# Side-chain replacements in a minibinder against a carboxymuconolactone decarboxylase-like protein

The target was a carboxymuconolactone decarboxylase-like domain-containing protein from Bacteroidota.

Target sequence: MNTLQPLTMEQANENSQAIFTGIKSKIGMLPNLYATMGVSDKLLGGFLSFTELLKSGEFSAKEYEAIALATSQANGCAYCLSAHTAIGKMNGFSEADTIALRTNTIADKKLNALVTLASAFVNTKGHPSDSSVQNFFEAGYNKSAFAELIAIVSLTTITNTVFHNGGFEIDFPKAQNLEHLQTV

Starting minibinder: NEEEEALERADRQIYHIRLAFGGGLTREEAEAYFERNGVEIDLDNLEFPSNLSPGLQYLARLARILANADEDNAEEAEAARAEVGRDFHAVF

Predicted complex (target, then binder):
């Protein structure tokens, strides 16, 4: 039984309707995830505002998508894996790259330090090993990036959790299922 | 009515075309994806209503470039993919 469901425009309150309209004007349709989060305009509006700020922060679009893929793999969210695989590929990752990011085996050492730490935040419940943290700093990231990584992992986990409690149709090309890799 | 239904179909077509081909699917993979999502798209005859909003006209242009990508327009297709990537990343 899924506790949350996507809202229609008519079911949403005025604030969520305005947000839905804005999303549709930018990408042409309202994704099921956001139609579901709009049950609370505070959840949807806050999420979008916070992610917008973080997308102008320490990480490039490719790095952001890499974090989202690693986090979504660690939490086991097929919807978010599918969305961020498609978007990651639009931003220059190959299909093989997206799988390597999800499994923390991407050849780019800096990017692998990033996704390894992102996965570690999830898998250790916020207590990553000293070595994973040290590797992140040694790769060239700073404390500001570390703080922003915590935020991006947390925001991605919100979307992963909404999907687990919504079970709505995946309206993106489906990502490959790597079931054996969902635990550390 | 008929005009509203045509615009809604176009919205869905333009969205799913950009996701499929921006996401690197082959034509065969894209067609399977369209069928799973219940969206009818004739890739050999992409026609959209003449009264699309300016915003949707922009997105339709990207969808056409991506759906028709080949060696003759590879540079344009790569640019369109990058624009689609920025658009979706900005929202997601």
């Amino acid at each position: 039984m899924n506790t949350l469901q996507p809202l229609t425009m008519e079911q949403a309150n005025e604030n969520s309707q305005a947000i839905f309209t804005g999303i549709k004007s930018k990408i042409g349709m309202l994704p099921n995830l956001y139609a579901t989060m709009g049950v609370s305009d505070k959840l949807l509006g806050g999420f979008l505002s916070f992610t917008e700020l973080l997308k102008s922060g320490e990480f490039s679009a490719k790095e952001y998508e890499a974090i989202a893929l690693a986090t979504s793999q660690a939490n086991g969210c097929a919807y978010c894996l599918s969305a961020h695989t498609a978007i990651g590929k639009m931003n220059g990752f190959s299909e093989a790259d997206t799988i390597a990011l999800r499994t923390n085996t991407i050849a780019d050492k800096k990017l692998n330090a990033l996704v390894t730490l992102a996965s570690a935040f999830v898998n250790t419940k916020g207590h990553p090993s000293d070595s994973s943290v040290q590797n992140f700093f040694e790769a060239g990231y700073n404390k500001s990036a570390f703080a922003e990584l915590i935020a991006i992992v947390s925001l991605t986990t919100i979307t992963n959790t909404v999907f687990h409690n919504g079970g709505f149709e995946i309206d993106f090309p489906k990502a490959q299922n790597l079931e054996h890799l969902q635990t550390v | 009515n008929e005009e509203e239904e045509a615009l809604e179909r176009a919205d869905r077509q333009i969205y799913h075309i950009r996701l499929a081909f921006g996401g690197g699917l082959t034509r065969e993979e894209a067609e399977a994806y369209f069928e799973r999502n219940g969206v009818e798209i004739d890739l050999d005859n992409l026609e959209f209503p003449s009264n699309l909003s300016p915003g949707l006209q922009y997105l339709a242009r990207l969808a056409r470039i991506l759906a028709n990508a080949d060696e003759d327009n590879a540079e344009e297709a790569e640019a369109a993919r990058a624009e689609v990537g920025r658009d979706f990343h900005a929202v997601f």

All structures and binding outcomes here were computed, so they reflect the predicted quality of the interface and have not been tested by experiment.

## Helix 4 and the target surface beneath it

The first round introduced V84N+R86P, which was predicted to strongly disfavor complex formation relative to the starting design, our initial template. In binder helix 4, V84 had rested against target M90, whereas the polar asparagine only grazed it. Position 86 hardly reached target N91 with either side chain, but proline lacks the amide hydrogen a helix needs. Lost packing and a disturbed helix were both plausible causes, and the pair was dropped.

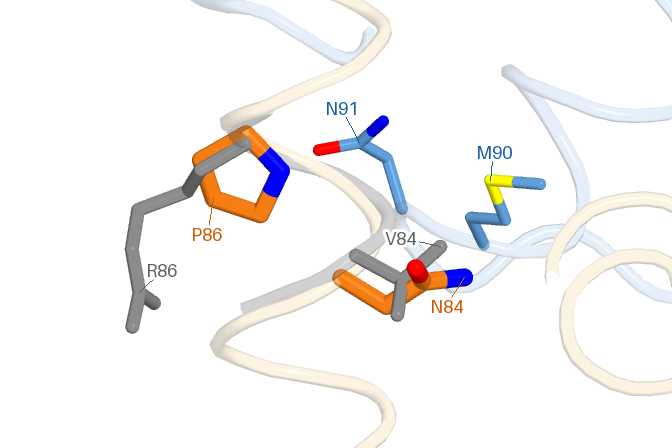
V84N+R86P beside target M90 and N91, with old side chains in gray, new ones in orange and target residues in blue. Only one of the repeated predictions is pictured each time, with dashes for its possible hydrogen bonds; only those that persist from model to model count as bonds in the text.

With D87I, the binder was expected to bind more strongly, and this variant became the template. The aspartate had just brushed target I27, and the isoleucine was similarly peripheral, near target K26 and I27. Elsewhere, binder L19 gained packing against target P173. A nonpolar residue may suit the edge of this hydrophobic patch better than a carboxylate, although the direct contacts explained little.

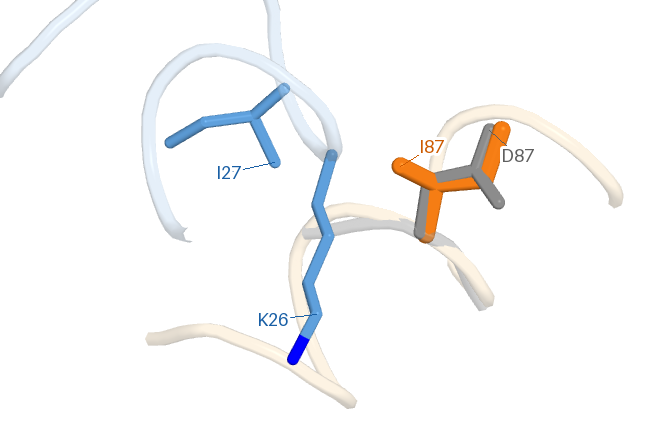
D87I with target K26 and I27.

## Helix 2 and the target's 170–174 loop

The binder bearing Y33R+R36K fell far short of the template in the prediction. R33 kept the tyrosine's hydrogen bond to the target D171 backbone and its packing against F172 and P173. K36 stayed near the like charge of target K174 but no longer packed against it. Binder L25 and F88 also lost contact with target P173 and I27, respectively. Extra positive charge near K174 may have been unwelcome, but neither replacement was tested alone.

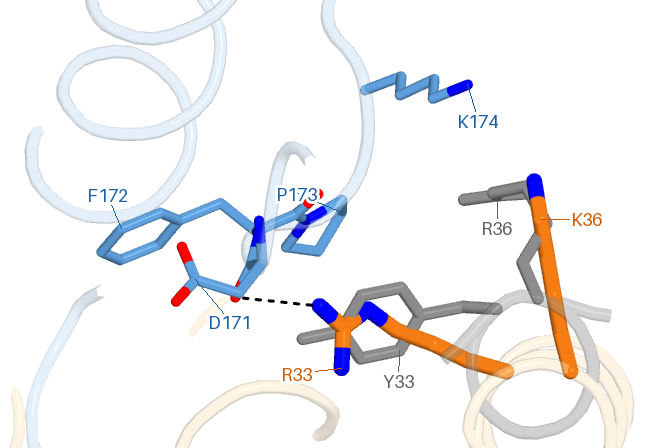
Y33R+R36K alongside target D171, F172, P173 and K174.

## Around target I27, M29 and M90

In the model, D11E+L59I left complex formation essentially unaffected, so the template stood. Position 11 in binder helix 1 only skimmed target G28 with either acid. In helix 3, L59 had packed against target I27, while isoleucine made just glancing contact. Binder H16 also came away from target D171, suggesting that neither packing contact was critical.

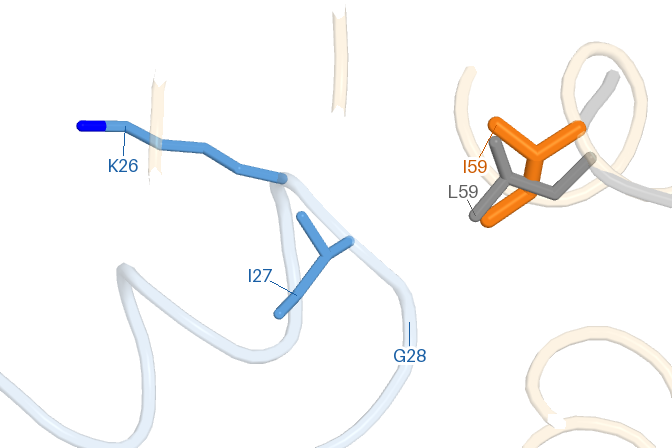
L59I near target K26, I27 and G28.

Once given R18M+G85K, the binder was predicted to bind less strongly. M18 traded the arginine's hydrogen bond to the target I27 backbone for packing against that residue. K85 lay against target M90 and N91 but lost the backbone hydrogen bond that glycine had made to N91. Although contacts formed elsewhere, the bond from binder G23 to target K89 also disappeared. Glycine may let helix 4 approach closely here, though the paired change left that uncertain.

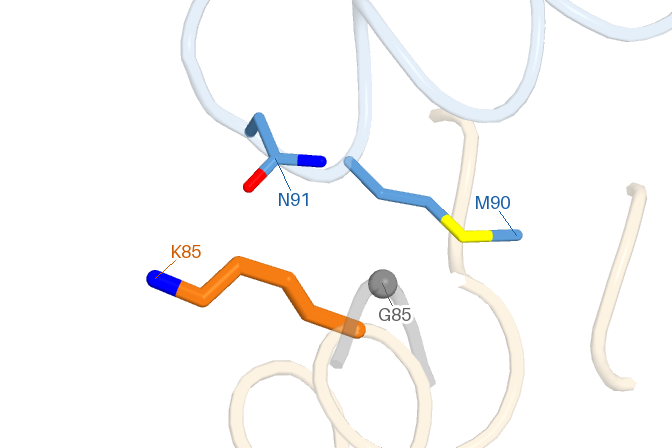
G85K against target M90 and N91.

G22R, on its own, underperformed the template by a large computed margin. The glycine in binder helix 1 had sat at the fringe of target A86, K89 and M90. Arginine packed against M90 and hydrogen-bonded to its backbone, but binder G23 and Y33 lost their bonds to target K89 and D171, and binder V84 left M90. The long side chain probably shifted the binder's seating, at a cost its new contacts could not repay.

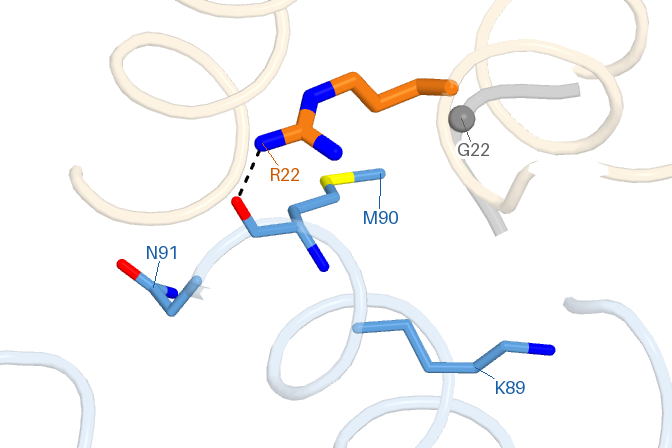
G22R with target K89, M90 and N91.

Relative to the template, I87K was predicted to disfavor complex formation. Like isoleucine, the lysine scarcely met target K26 and I27, but binder L19 lost its packing with target P173, as did binder L59 with target I27. Repulsion from K26 may have contributed. Since aspartate had also ranked below isoleucine, however, a preference for a nonpolar side chain fitted the series better.

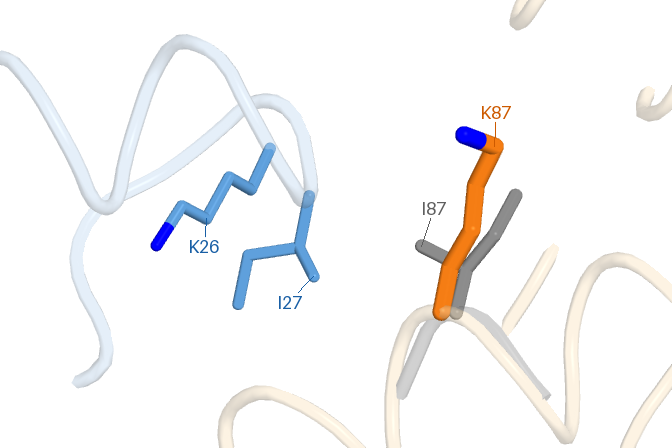
I87K next to target K26 and I27.

## The edges at target K55 and M29

With A90L, the binder was expected to bind about as strongly as before, and the replacement was not kept. Alanine and leucine at this helix 4 position both made only marginal contact with target K55. The added hydrophobic bulk apparently found nothing to bury itself against.

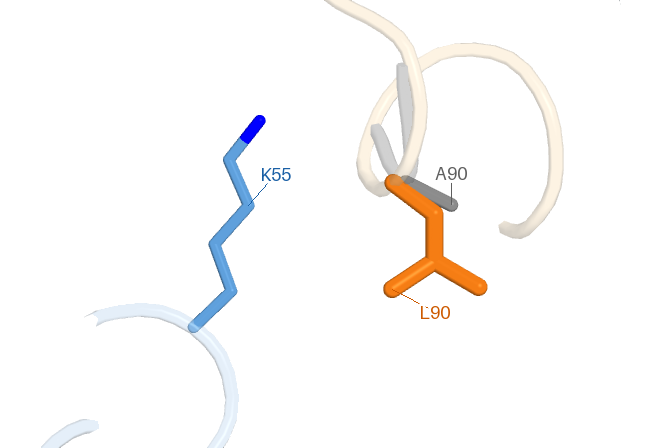
A90L beside target K55.

The R12L variant ranked below the template in predicted binding. Both side chains packed against target M29 from binder helix 1, so the contacts did not explain the difference. A neighboring methionine was evidently not enough to make leucine the better choice.

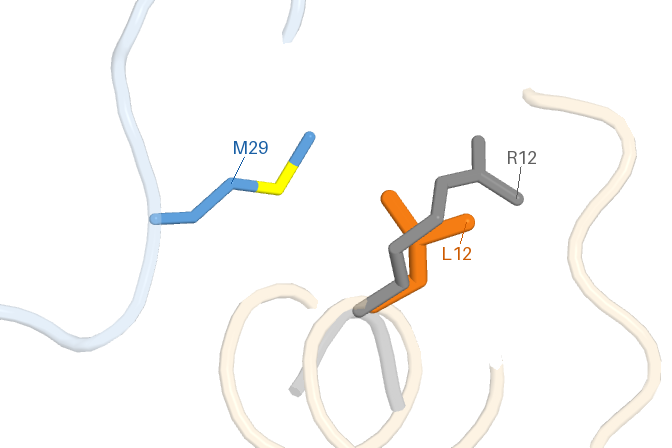
R12L with target M29.

## The 170–174 loop and the pocket around target P31

Y33E+N37V appeared to leave modelled complex formation unchanged, and the template was retained. E33 still packed against target P173, but gave up the tyrosine's contact with F172 and its bond to the D171 backbone. Binder N37 had lightly touched target I170 and D171, while valine made no consistent contact. Tyrosine was thus dispensable in this combination, perhaps because an acid in the neighborhood of target K174 offset the losses.

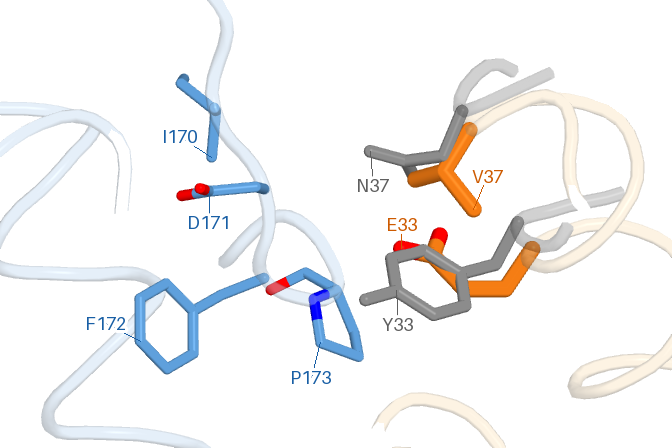
Y33E+N37V along target I170, D171, F172 and P173.

Trimmed by L59A, the binder was predicted to hold the target about as well as the template, which stayed in place. Alanine abandoned the leucine's packing against target I27, while binder D11 picked up contact with target G28. Together with the earlier isoleucine variant, this suggested that position 59 contributed little.

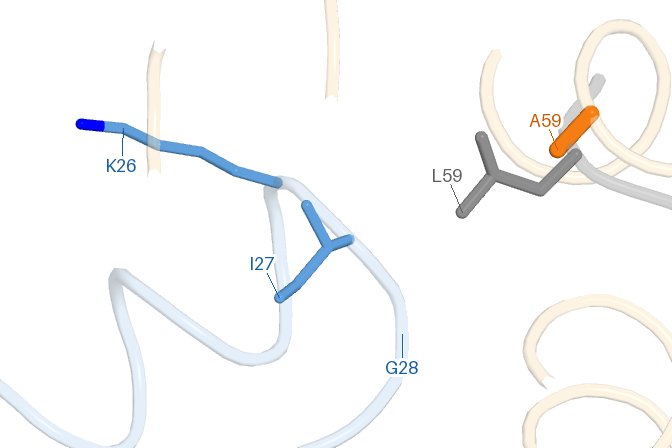
L59A near target K26, I27 and G28.

The binder carrying N37A+F92Y underperformed the template in the calculation. A37 lost only slight contact with the target loop. The binder's terminal F92 had nestled among target P31, L33, Y34, Y79, A83, H84, I87 and F172. Tyrosine kept part of that pocket and reached target I27, but lost L33, Y79, A83 and H84, and its backbone hydrogen bond moved from target Y34 to K55. The hydroxyl may have fitted poorly in this largely nonpolar site, although its effect was not isolated.

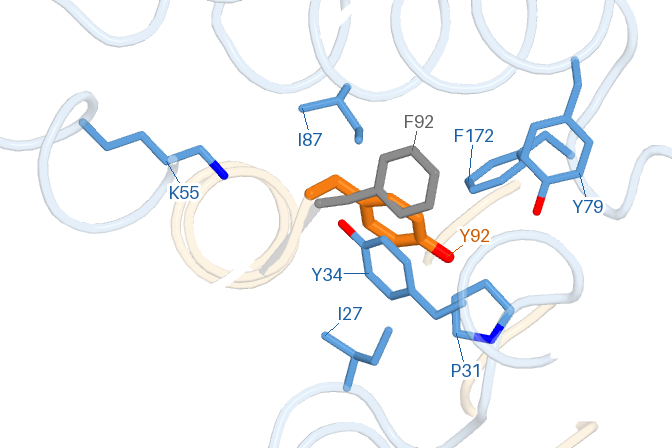
F92Y among target I27, P31, Y34, K55, Y79, I87 and F172.

R36E+F88W was predicted neither to favor nor to disfavor the complex, and was not carried forward. E36 removed the like-charge pairing with target K174, along with the packing there. W88 kept the phenylalanine's contacts with target I27, I87 and M90 and extended to P31 and F172, while binder F92 lost target Y79. There seemed to be room for a larger ring, but the pair brought no net benefit.

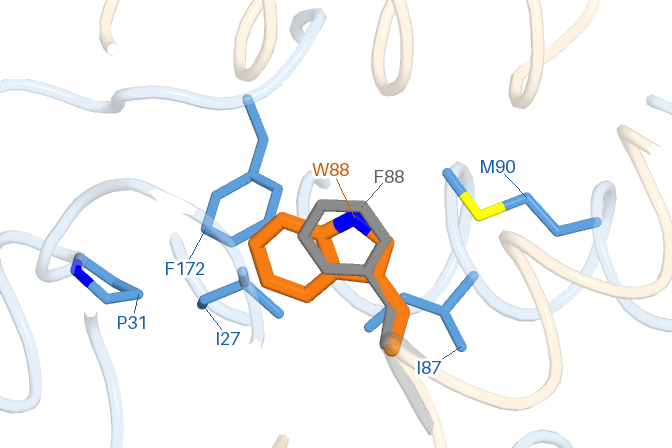
F88W among target I27, P31, I87, M90 and F172.

After R18L+N37Q, the binder was expected to bind more strongly, and both replacements joined D87I in the template. L18 gave up the arginine's bond to the target I27 backbone and merely brushed target M90. Q37, one methylene longer than asparagine, hydrogen-bonded to the target I170 backbone and packed against D171. Binder H16 shifted from target D171 to M29, and the binder A90 backbone bonded to target K55. Glutamine's reach was an attractive explanation, but the gain belonged to the pair.

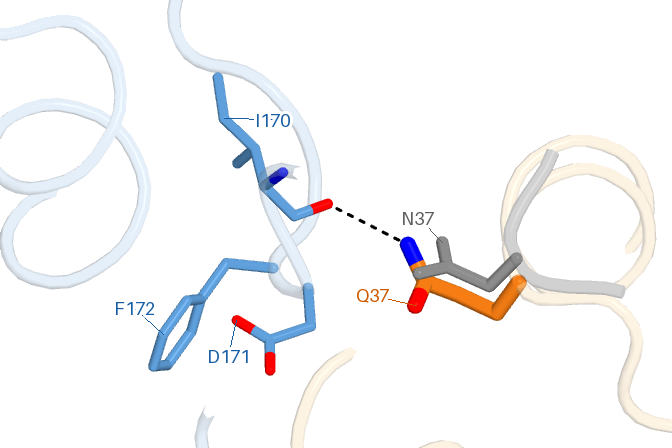
N37Q with target I170, D171 and F172.

## The rim near target K26

The R86K+V91E variant performed like the new template in the prediction and was set aside. Binder position 86 remained barely within reach of target N91. E91 preserved the valine's packing against target K26 and I27 and its backbone bond to Y34, and added a salt bridge with K26. The cost of desolvating the charges may have cancelled whatever that bridge offered.

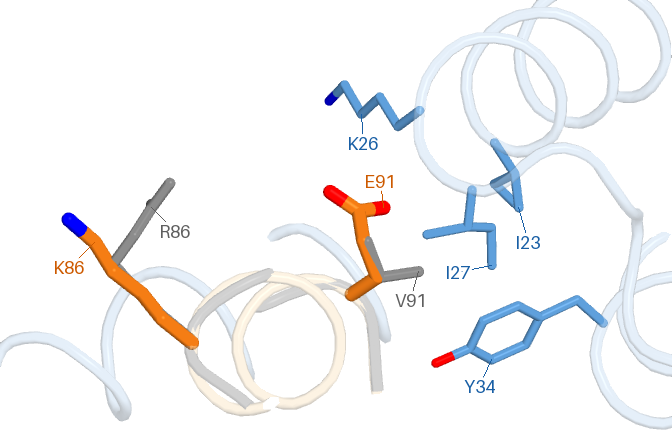
R86K+V91E, shown with target I23, K26, I27 and Y34.

Compared with the template, L56I+R86E had no evident effect on computed complex formation. In binder helix 3, the leucine's packing against target G28 gave way to light contacts with K24, S25, I27 and G28. E86 stayed at the margin of target N91. Neither replacement was kept, and position 86 appeared to accept either charge.

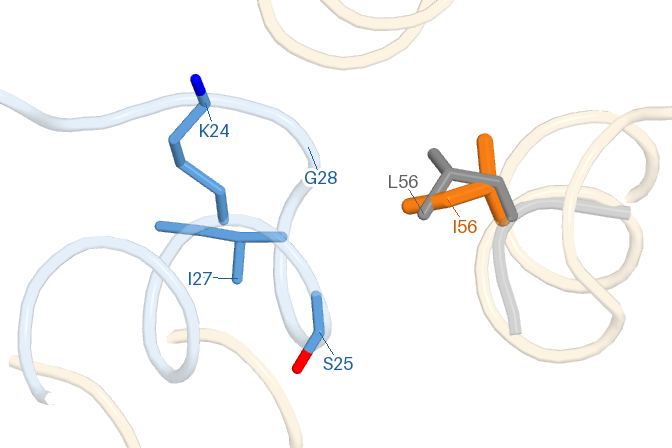
L56I beside target K24, S25, I27 and G28.

## Either side of target F172

With R36D alone, predicted binding was about as strong as before, and the template stood. Arginine had hydrogen-bonded to the backbone of target I170 and F172 while lying against the positive K174. Aspartate exchanged those bonds for a salt bridge with K174, and binder Y15 gained a bond to the target D171 backbone. This looked like an even trade between hydrogen bonding and charge complementarity.

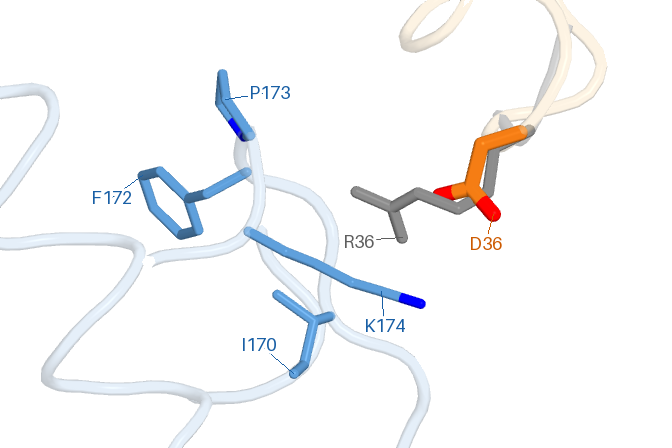
R36D with target I170, F172, P173 and K174.

The binder bearing Y33V+F92M was predicted to perform far worse than the template. The short valine kept none of the tyrosine's contacts with target D171, F172 and P173. Binder L25 also lost target P173, and binder R36 lost its bond to target I170. M92 still packed against target P31, Y34, I87 and F172 and gained a backbone bond to Y34, but no longer met I27. A looser hold on the loop and a more flexible pocket residue could both have contributed.

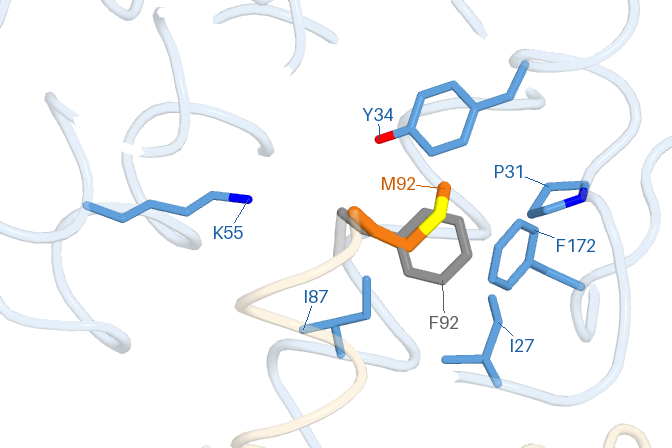
F92M among target I27, P31, Y34, K55, I87 and F172.

## What the target wants from a binder

The best design overall carried R18L+N37Q+D87I. It ranked far above the start, and its interface was predicted with confidence.

Final sequence: NEEEEALERADRQIYHILLAFGGGLTREEAEAYFERQGVEIDLDNLEFPSNLSPGLQYLARLARILANADEDNAEEAEAARAEVGRIFHAVF

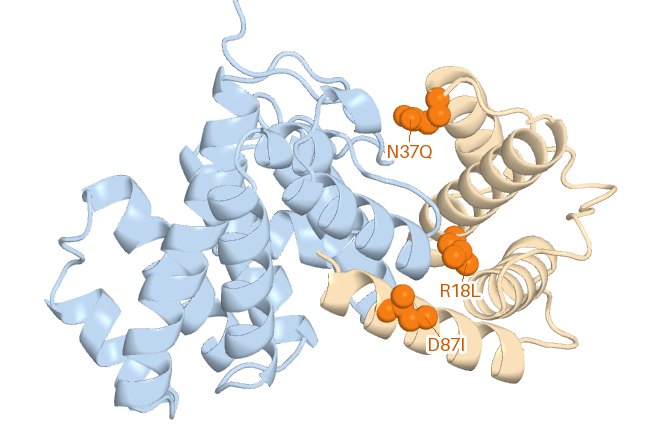
The whole final complex, with the target in pale blue, the binder in pale orange and side chains that differ from the start as orange spheres.

The predictions favored a hydrophobic face on binder helix 4 and its tail: V84 against target M90, an aromatic residue at 88 between target I27 and M90, and phenylalanine at 92 in the pocket lined by target P31, Y34, I87 and F172. At binder position 87, isoleucine was preferred to either charged residue tried. Binder Y15, against target I27 and M29, and binder H89, bonded to target K55 and E65, also carried the interface but were never varied.

Along the target's 170–174 loop, the models favored side chains able to reach its backbone, as binder Y33 and Q37 did, the latter introduced together with L18. Binder position 36 accepted arginine or an acid. Arginine was preferred to leucine at 12, and glycine was the safer choice at 22 and probably at 85.

The predictions argued against arginine at binder position 22 and lysine at 87. On the weaker evidence of paired replacements, they also discouraged arginine or valine at 33, asparagine at 84, lysine at 85, proline at 86, and tyrosine or methionine at 92. Extra bulk at 90 or a salt bridge from 91 brought no predicted gain, so added contacts alone were a poor guide to a better design.